Sequence changes in a minibinder designed against elongation factor 1-beta

The target was elongation factor 1-beta from a Candidatus Woesearchaeota archaeon.

Target sequence: MGFAVVTLKVMPSSPDTNLEELEIKVKEEITKFAGDGETKTEIKPVAFGLNSLNIIFVMDETKGSPDPVAEIVDKFEEVNSAEISDVRRALG

Starting binder sequence: SRRKRRKAREYQRKLKRLAREMEDPRARRNLRRLIRRIGRILRRGDSRSARKAWLLFSMLYHLVIRNGGDLSDEDAEEMDRLIDQ

Co-folded model of the target and the binder:
Amino acid sequence: MGFAVVTLKVMPSSPDTNLEELEIKVKEEITKFAGDGETKTEIKPVAFGLNSLNIIFVMDETKGSPDPVAEIVDKFEEVNSAEISDVRRALG
Amino acid sequence: SRRKRRKAREYQRKLKRLAREMEDPRARRNLRRLIRRIGRILRRGDSRSARKAWLLFSMLYHLVIRNGGDLSDEDAEEMDRLIDQ
């Protein structure tokens, strides 16, 4: 059984979006899909006070594609877009 | 997507309202020009264009609001650069 390291890139809908609250909501969806596991959050500046929220998480490859997580988060009112920006195999 | 186009159009309407109320003629001209440029992106109709337009309109709206209903030449030029990306 192998693991994948997945990066979910989340673009908020506005500079005023509460990133701490959004991070919590996104991590809840990650946990529903991939179960408990390590995550890493990176906040990257874009422009005019807008930041992207990049969350890296680990999932069991047998759970299939991580795309459903991105699709759910993409529908949040406070989210402009969410996509899987990177998937890497991990042996672990 | 249809939701993202709807959100973009909501900001577009808000921005047009701000432009009508803007006192400085130069800022108003710049804002209207930027609204038109982003509107052209939105009219392409595909999902990527809708997301880009929504994001650009949102940034522009909040920029104008933060500046008390105004838009500097410098910020207008930066918006032009973002649109070109």

None of these binders was made or assayed; all structures and effects on binding are computed predictions.

The first variant combined p.Lys4Asp and p.Glu78Ala and was predicted to bind worse. Binder Lys4, in helix 1, had formed a salt bridge with target Asp74 and hydrogen bonds to the backbone of Asp74 and Asp80's position in the target strand, occupied by Asn80; binder Glu78, in helix 4, had rested against target Phe48. The variant could not be placed reliably on the target. An aspartate facing Asp74 may have been repelled, but the two changes were not separated. The starting design remained the parent sequence.

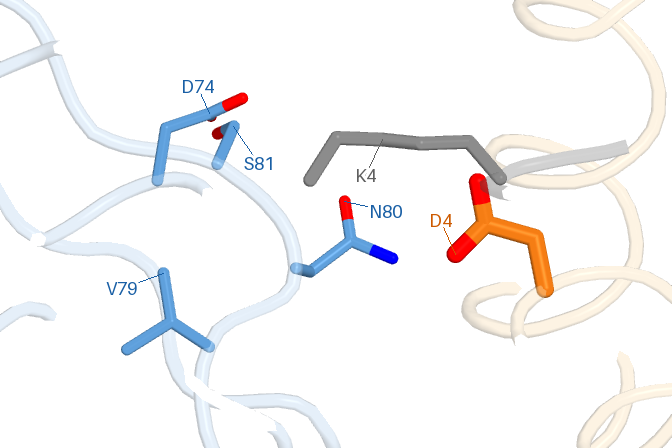
The p.Lys4Asp change near target Asp74, Val79, Asn80 and Ser81, with the old side chain gray, the new one orange and target residues blue. In every panel, a dashed line is a polar contact in that particular model; the text goes by what most predictions agree on, which may be fewer bonds.

With p.Trp54Tyr, in helix 3, predicted binding was about the same. Tryptophan had spanned target Ser13, Val79 and Asn80, whereas the smaller tyrosine ring reached only Asn80. Binder Lys4 gained a hydrogen bond to the backbone of target Val79, and binder Arg66 lost one to that of target Phe48. The change was not kept.

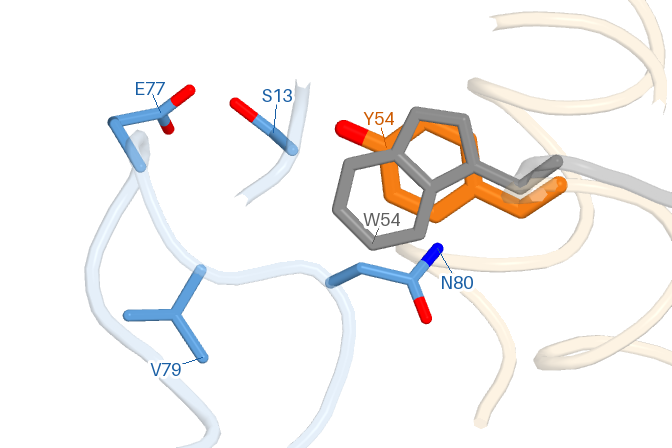
The p.Trp54Tyr change with target Ser13, Glu77, Val79 and Asn80.

The charge reversal p.Glu78Lys left the ranking essentially unchanged. Lysine lay against target Phe48 as glutamate had, suggesting that this contact used the hydrocarbon part of the side chain and was indifferent to charge. The parent sequence was retained.

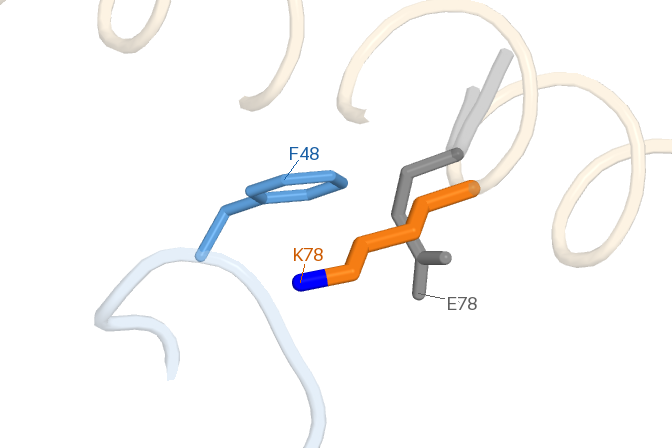
The p.Glu78Lys change beside target Phe48.

The modelled interaction became stronger with p.Ser58Val, in helix 3. Serine had hydrogen-bonded to the backbone of target Ser13; valine instead packed against Ser14 in the same loop. A small nonpolar group apparently suited this spot better than a hydroxyl, even though binder Trp54 lost contact with target Val79. This variant became the parent sequence.

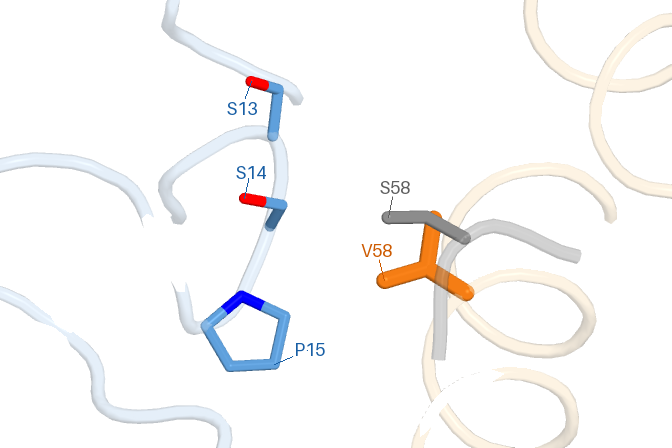
The p.Ser58Val change with target Ser13, Ser14 and Pro15.

The p.Lys7Glu variant ranked far lower. Lysine, in helix 1, had formed a salt bridge with target Glu77, while glutamate found no stable partner, probably because like charges now faced each other. Binder Arg51 also exchanged its packing against target Ser81 for a salt bridge with target Asp74. The change was discarded.

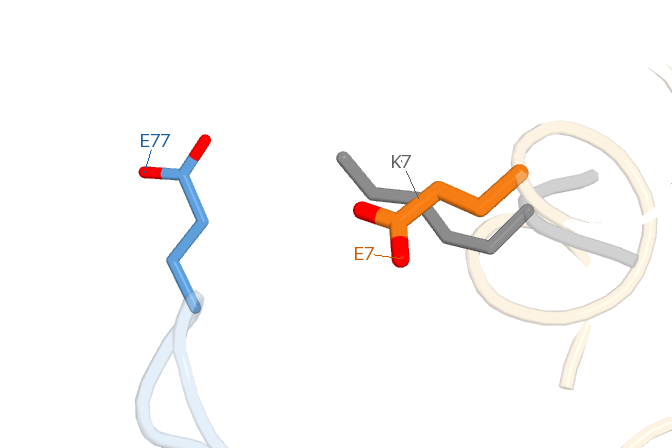
The p.Lys7Glu change near target Glu77.

Together, p.Leu55Arg and p.Leu63His, both in helix 3, were predicted to bind far better. Leu55 had contacted target Met11, Leu50 and Asn80. Arginine kept the latter two contacts and added a hydrogen bond to Asn80, consistent with a long stem that packs and a polar tip that bonds. Histidine lay against target Phe48, as Leu63 had. Binder Met59 and Asp75 also gained contact with Phe48, and binder Lys4 bonded to the backbone of target Asp74, although the salt bridge from binder Lys7 to target Glu77 was lost. The gain could not be assigned to either change alone, and both entered the parent sequence.

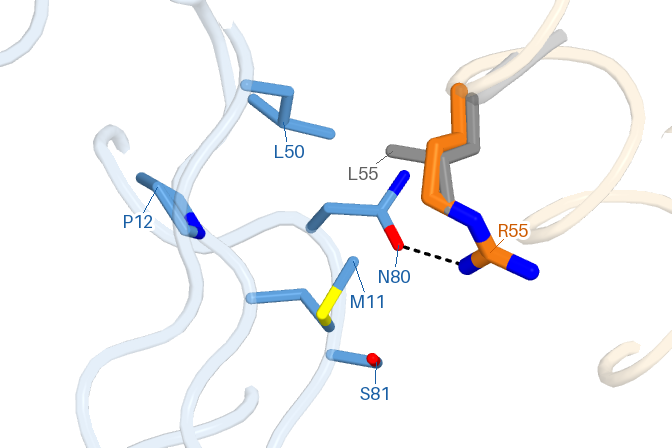
The p.Leu55Arg change with target Met11, Pro12, Leu50, Asn80 and Ser81.

Combining p.Asp75Glu and p.Leu82Ala, in helix 4, made the modelled interaction much weaker. Binder Asp75 had touched target Phe48, and binder Leu82 had covered target Ala47 and Phe48. No dependable binding arrangement emerged for the variant. Shortening leucine could have exposed this hydrophobic patch, although the pair alone could not establish that. Neither change was kept.

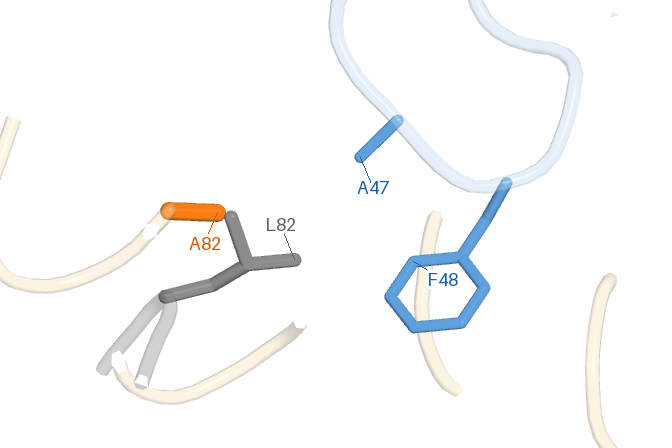
The p.Leu82Ala change with target Ala47 and Phe48.

The p.Arg66Gln variant ranked about level with the parent sequence and did not replace it. Arginine, in helix 3, had formed a salt bridge with target Asp16, whereas glutamine made no persistent contact. That bridge therefore seemed to contribute little.

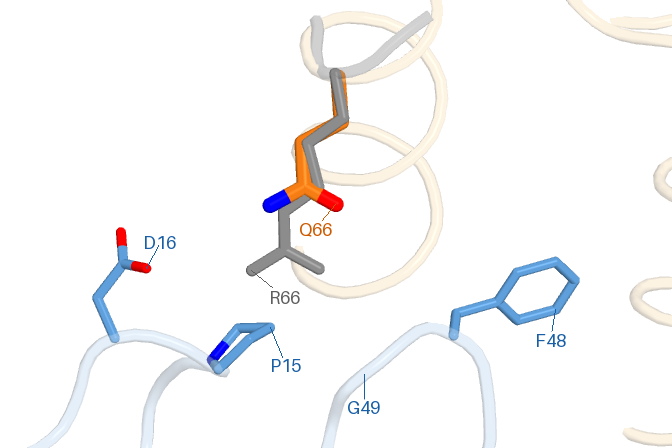
The p.Arg66Gln change with target Pro15, Asp16, Phe48 and Gly49.

On its own, p.Asp75Glu made no appreciable difference to predicted binding and was not adopted. Glutamate only grazed target Phe48, against which aspartate had packed. This tolerance pointed to p.Leu82Ala as the likely cause of the earlier pair's large drop.

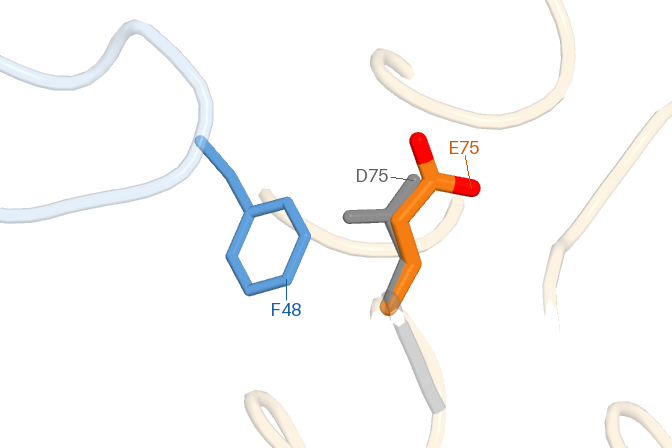
The p.Asp75Glu change beside target Phe48.

The p.Arg55Gly variant was predicted to bind far worse. Glycine lost arginine's packing against target Leu50 and its hydrogen bond to target Asn80, retaining only marginal contact with the latter. A substantial side chain appeared necessary here, and glycine may also have destabilized helix 3. Arg55 stayed in the parent sequence.

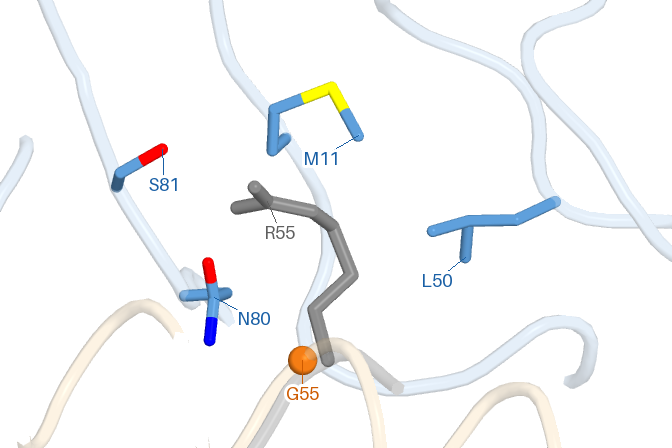
The p.Arg55Gly change with target Met11, Leu50, Asn80 and Ser81.

The change p.Arg51Ala, in helix 3, ranked higher. Alanine gave up arginine's packing against target Ser81 but preserved the hydrogen bond from the binder backbone to target Asn80. Binder Arg3 gained hydrogen bonds to the backbone of target Asp74 and Val79, while binder Lys4 lost its bond to the Asp74 backbone. Binder Arg48 formed a salt bridge with target Glu83. Removing a bulky, charged side chain may have let these neighbors settle more favorably. This variant became the parent sequence.

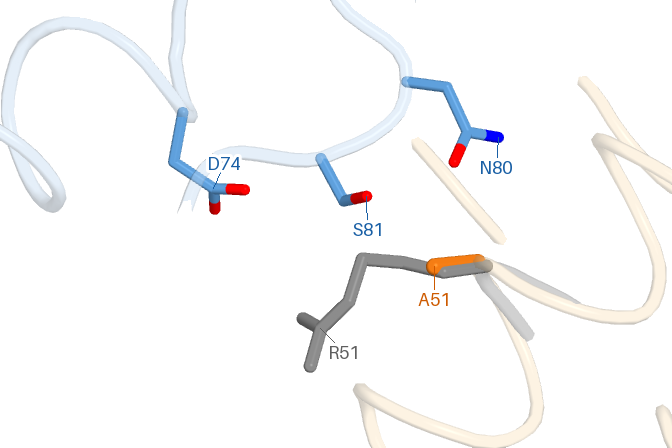
The p.Arg51Ala change with target Asp74, Asn80 and Ser81.

With p.Arg3Leu and p.Trp54Ala, the modelled interaction weakened sharply. Leucine, in helix 1, could not reproduce arginine's hydrogen bonds to the backbone of target Asp74 and Val79. Alanine scarcely reached target Asn80, where tryptophan had also covered Ser13 and Val79. The bridge from binder Arg48 to target Glu83 disappeared too. Either change could have driven the decline, and both were discarded.

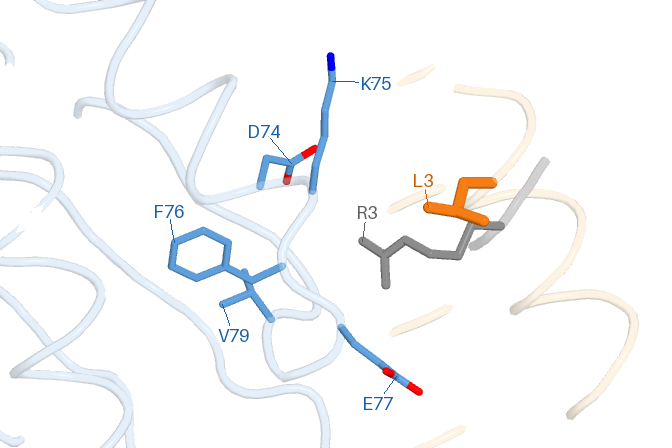
The p.Arg3Leu change with target Asp74, Lys75, Phe76, Glu77 and Val79.

The p.Val58Ile variant was predicted to bind worse and was set aside. Isoleucine contacted target Ser13 and Pro15 in place of valine's Ser14. Because valine had outranked both serine and isoleucine, this loop seemed to prefer a nonpolar side chain of limited size.

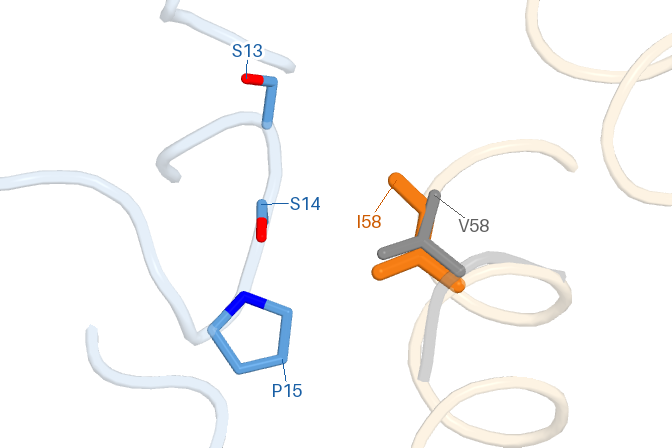
The p.Val58Ile change with target Ser13, Ser14 and Pro15.

The pair p.Arg3Asp and p.Met59Phe ranked far lower. Aspartate lost arginine's backbone hydrogen bonds and brought a negative charge toward target Asp74. Methionine, in helix 3, had fitted against target Ala47, Phe48 and Leu50, whereas the more rigid phenylalanine contacted Val46 and Leu50. Binder Arg48 lost its bridge to target Glu83, and binder Val58 its contact with target Ser14. Charge and shape were both plausible causes, and the parent sequence was retained.

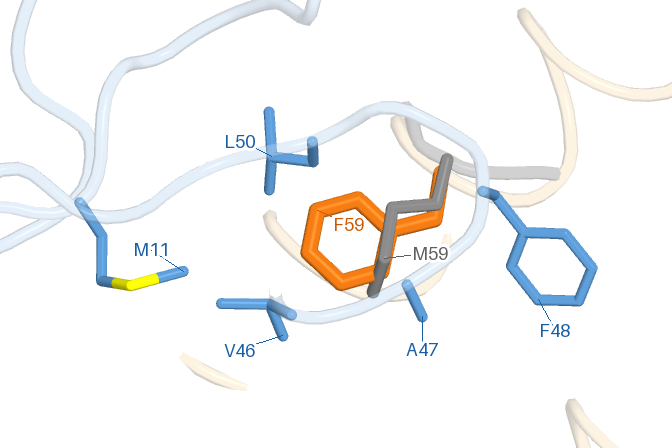
The p.Met59Phe change with target Met11, Val46, Ala47, Phe48 and Leu50.

Introducing p.Ala51Tyr with p.His63Phe made the modelled interaction much weaker. The backbone of binder Ala51 had bonded to target Asn80, and binder His63 had rested on target Phe48. The variant had no reliably modelled position, so its contacts offered no explanation. Crowding by tyrosine would fit the earlier preference for alanine over arginine, but that change was not isolated. Neither was kept.

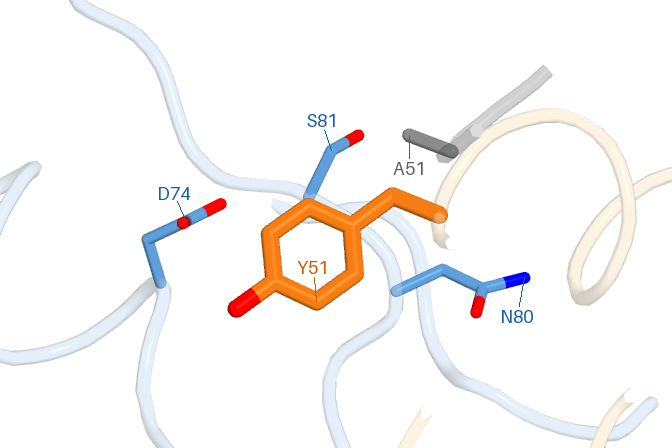
The p.Ala51Tyr change with target Asp74, Asn80 and Ser81.

The variant carrying p.Lys4Asn and p.Met79Val was predicted to bind far worse. Asparagine lost lysine's salt bridge with target Asp74 and its hydrogen bond to the backbone of target Asn80, which it now only brushed. Valine, in helix 4, still contacted target Phe48, as methionine had. Binder Arg3 gained a bond to the backbone of target Phe76, while binder Trp54 lost contact with target Val79. The lost positive charge was a plausible cause, though poorer packing by valine could not be excluded. Both changes were discarded.

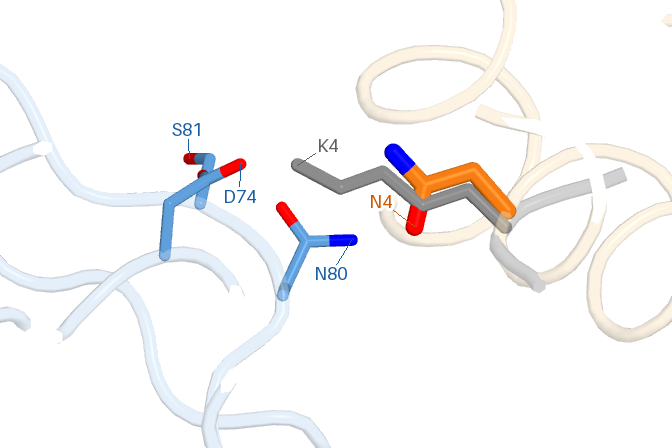
The p.Lys4Asn change with target Asp74, Asn80 and Ser81.

The best design overall carried p.Arg51Ala, p.Leu55Arg, p.Ser58Val and p.Leu63His. It was predicted to bind far better than the starting design, with a confidently modelled interface.

Final binder sequence: SRRKRRKAREYQRKLKRLAREMEDPRARRNLRRLIRRIGRILRRGDSRSAAKAWRLFVMLYHHVIRNGGDLSDEDAEEMDRLIDQ

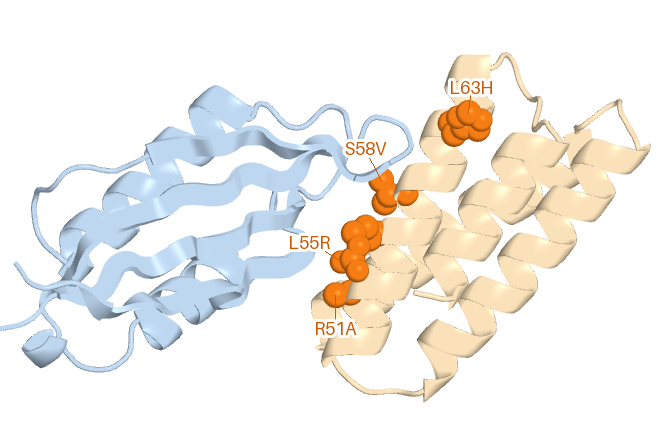
The final complex, with the target pale blue, the binder pale orange and side chains differing from the start as orange spheres.

The predictions favored positive side chains at binder positions 3, 4 and 7, facing target Asp74, Glu77 and the nearby backbone. Every variant placing an acid there ranked lower, although only position 7 was changed alone. In helix 3, they favored a small residue at 51, an aromatic ring at 54, a long side chain able to pack and hydrogen-bond to target Asn80 at 55, and valine at 58. The hydrophobic target patch of Ala47, Phe48 and Leu50 was best covered with binder Met59, His63, Met79 and Leu82, though their roles were inferred from paired changes. Binder positions 66, 75 and 78 tolerated the single substitutions tried. The predictions argued against negative charge on the contacting face of helix 1, extra bulk at 51 or 58, and truncation at 55 or, probably, 82.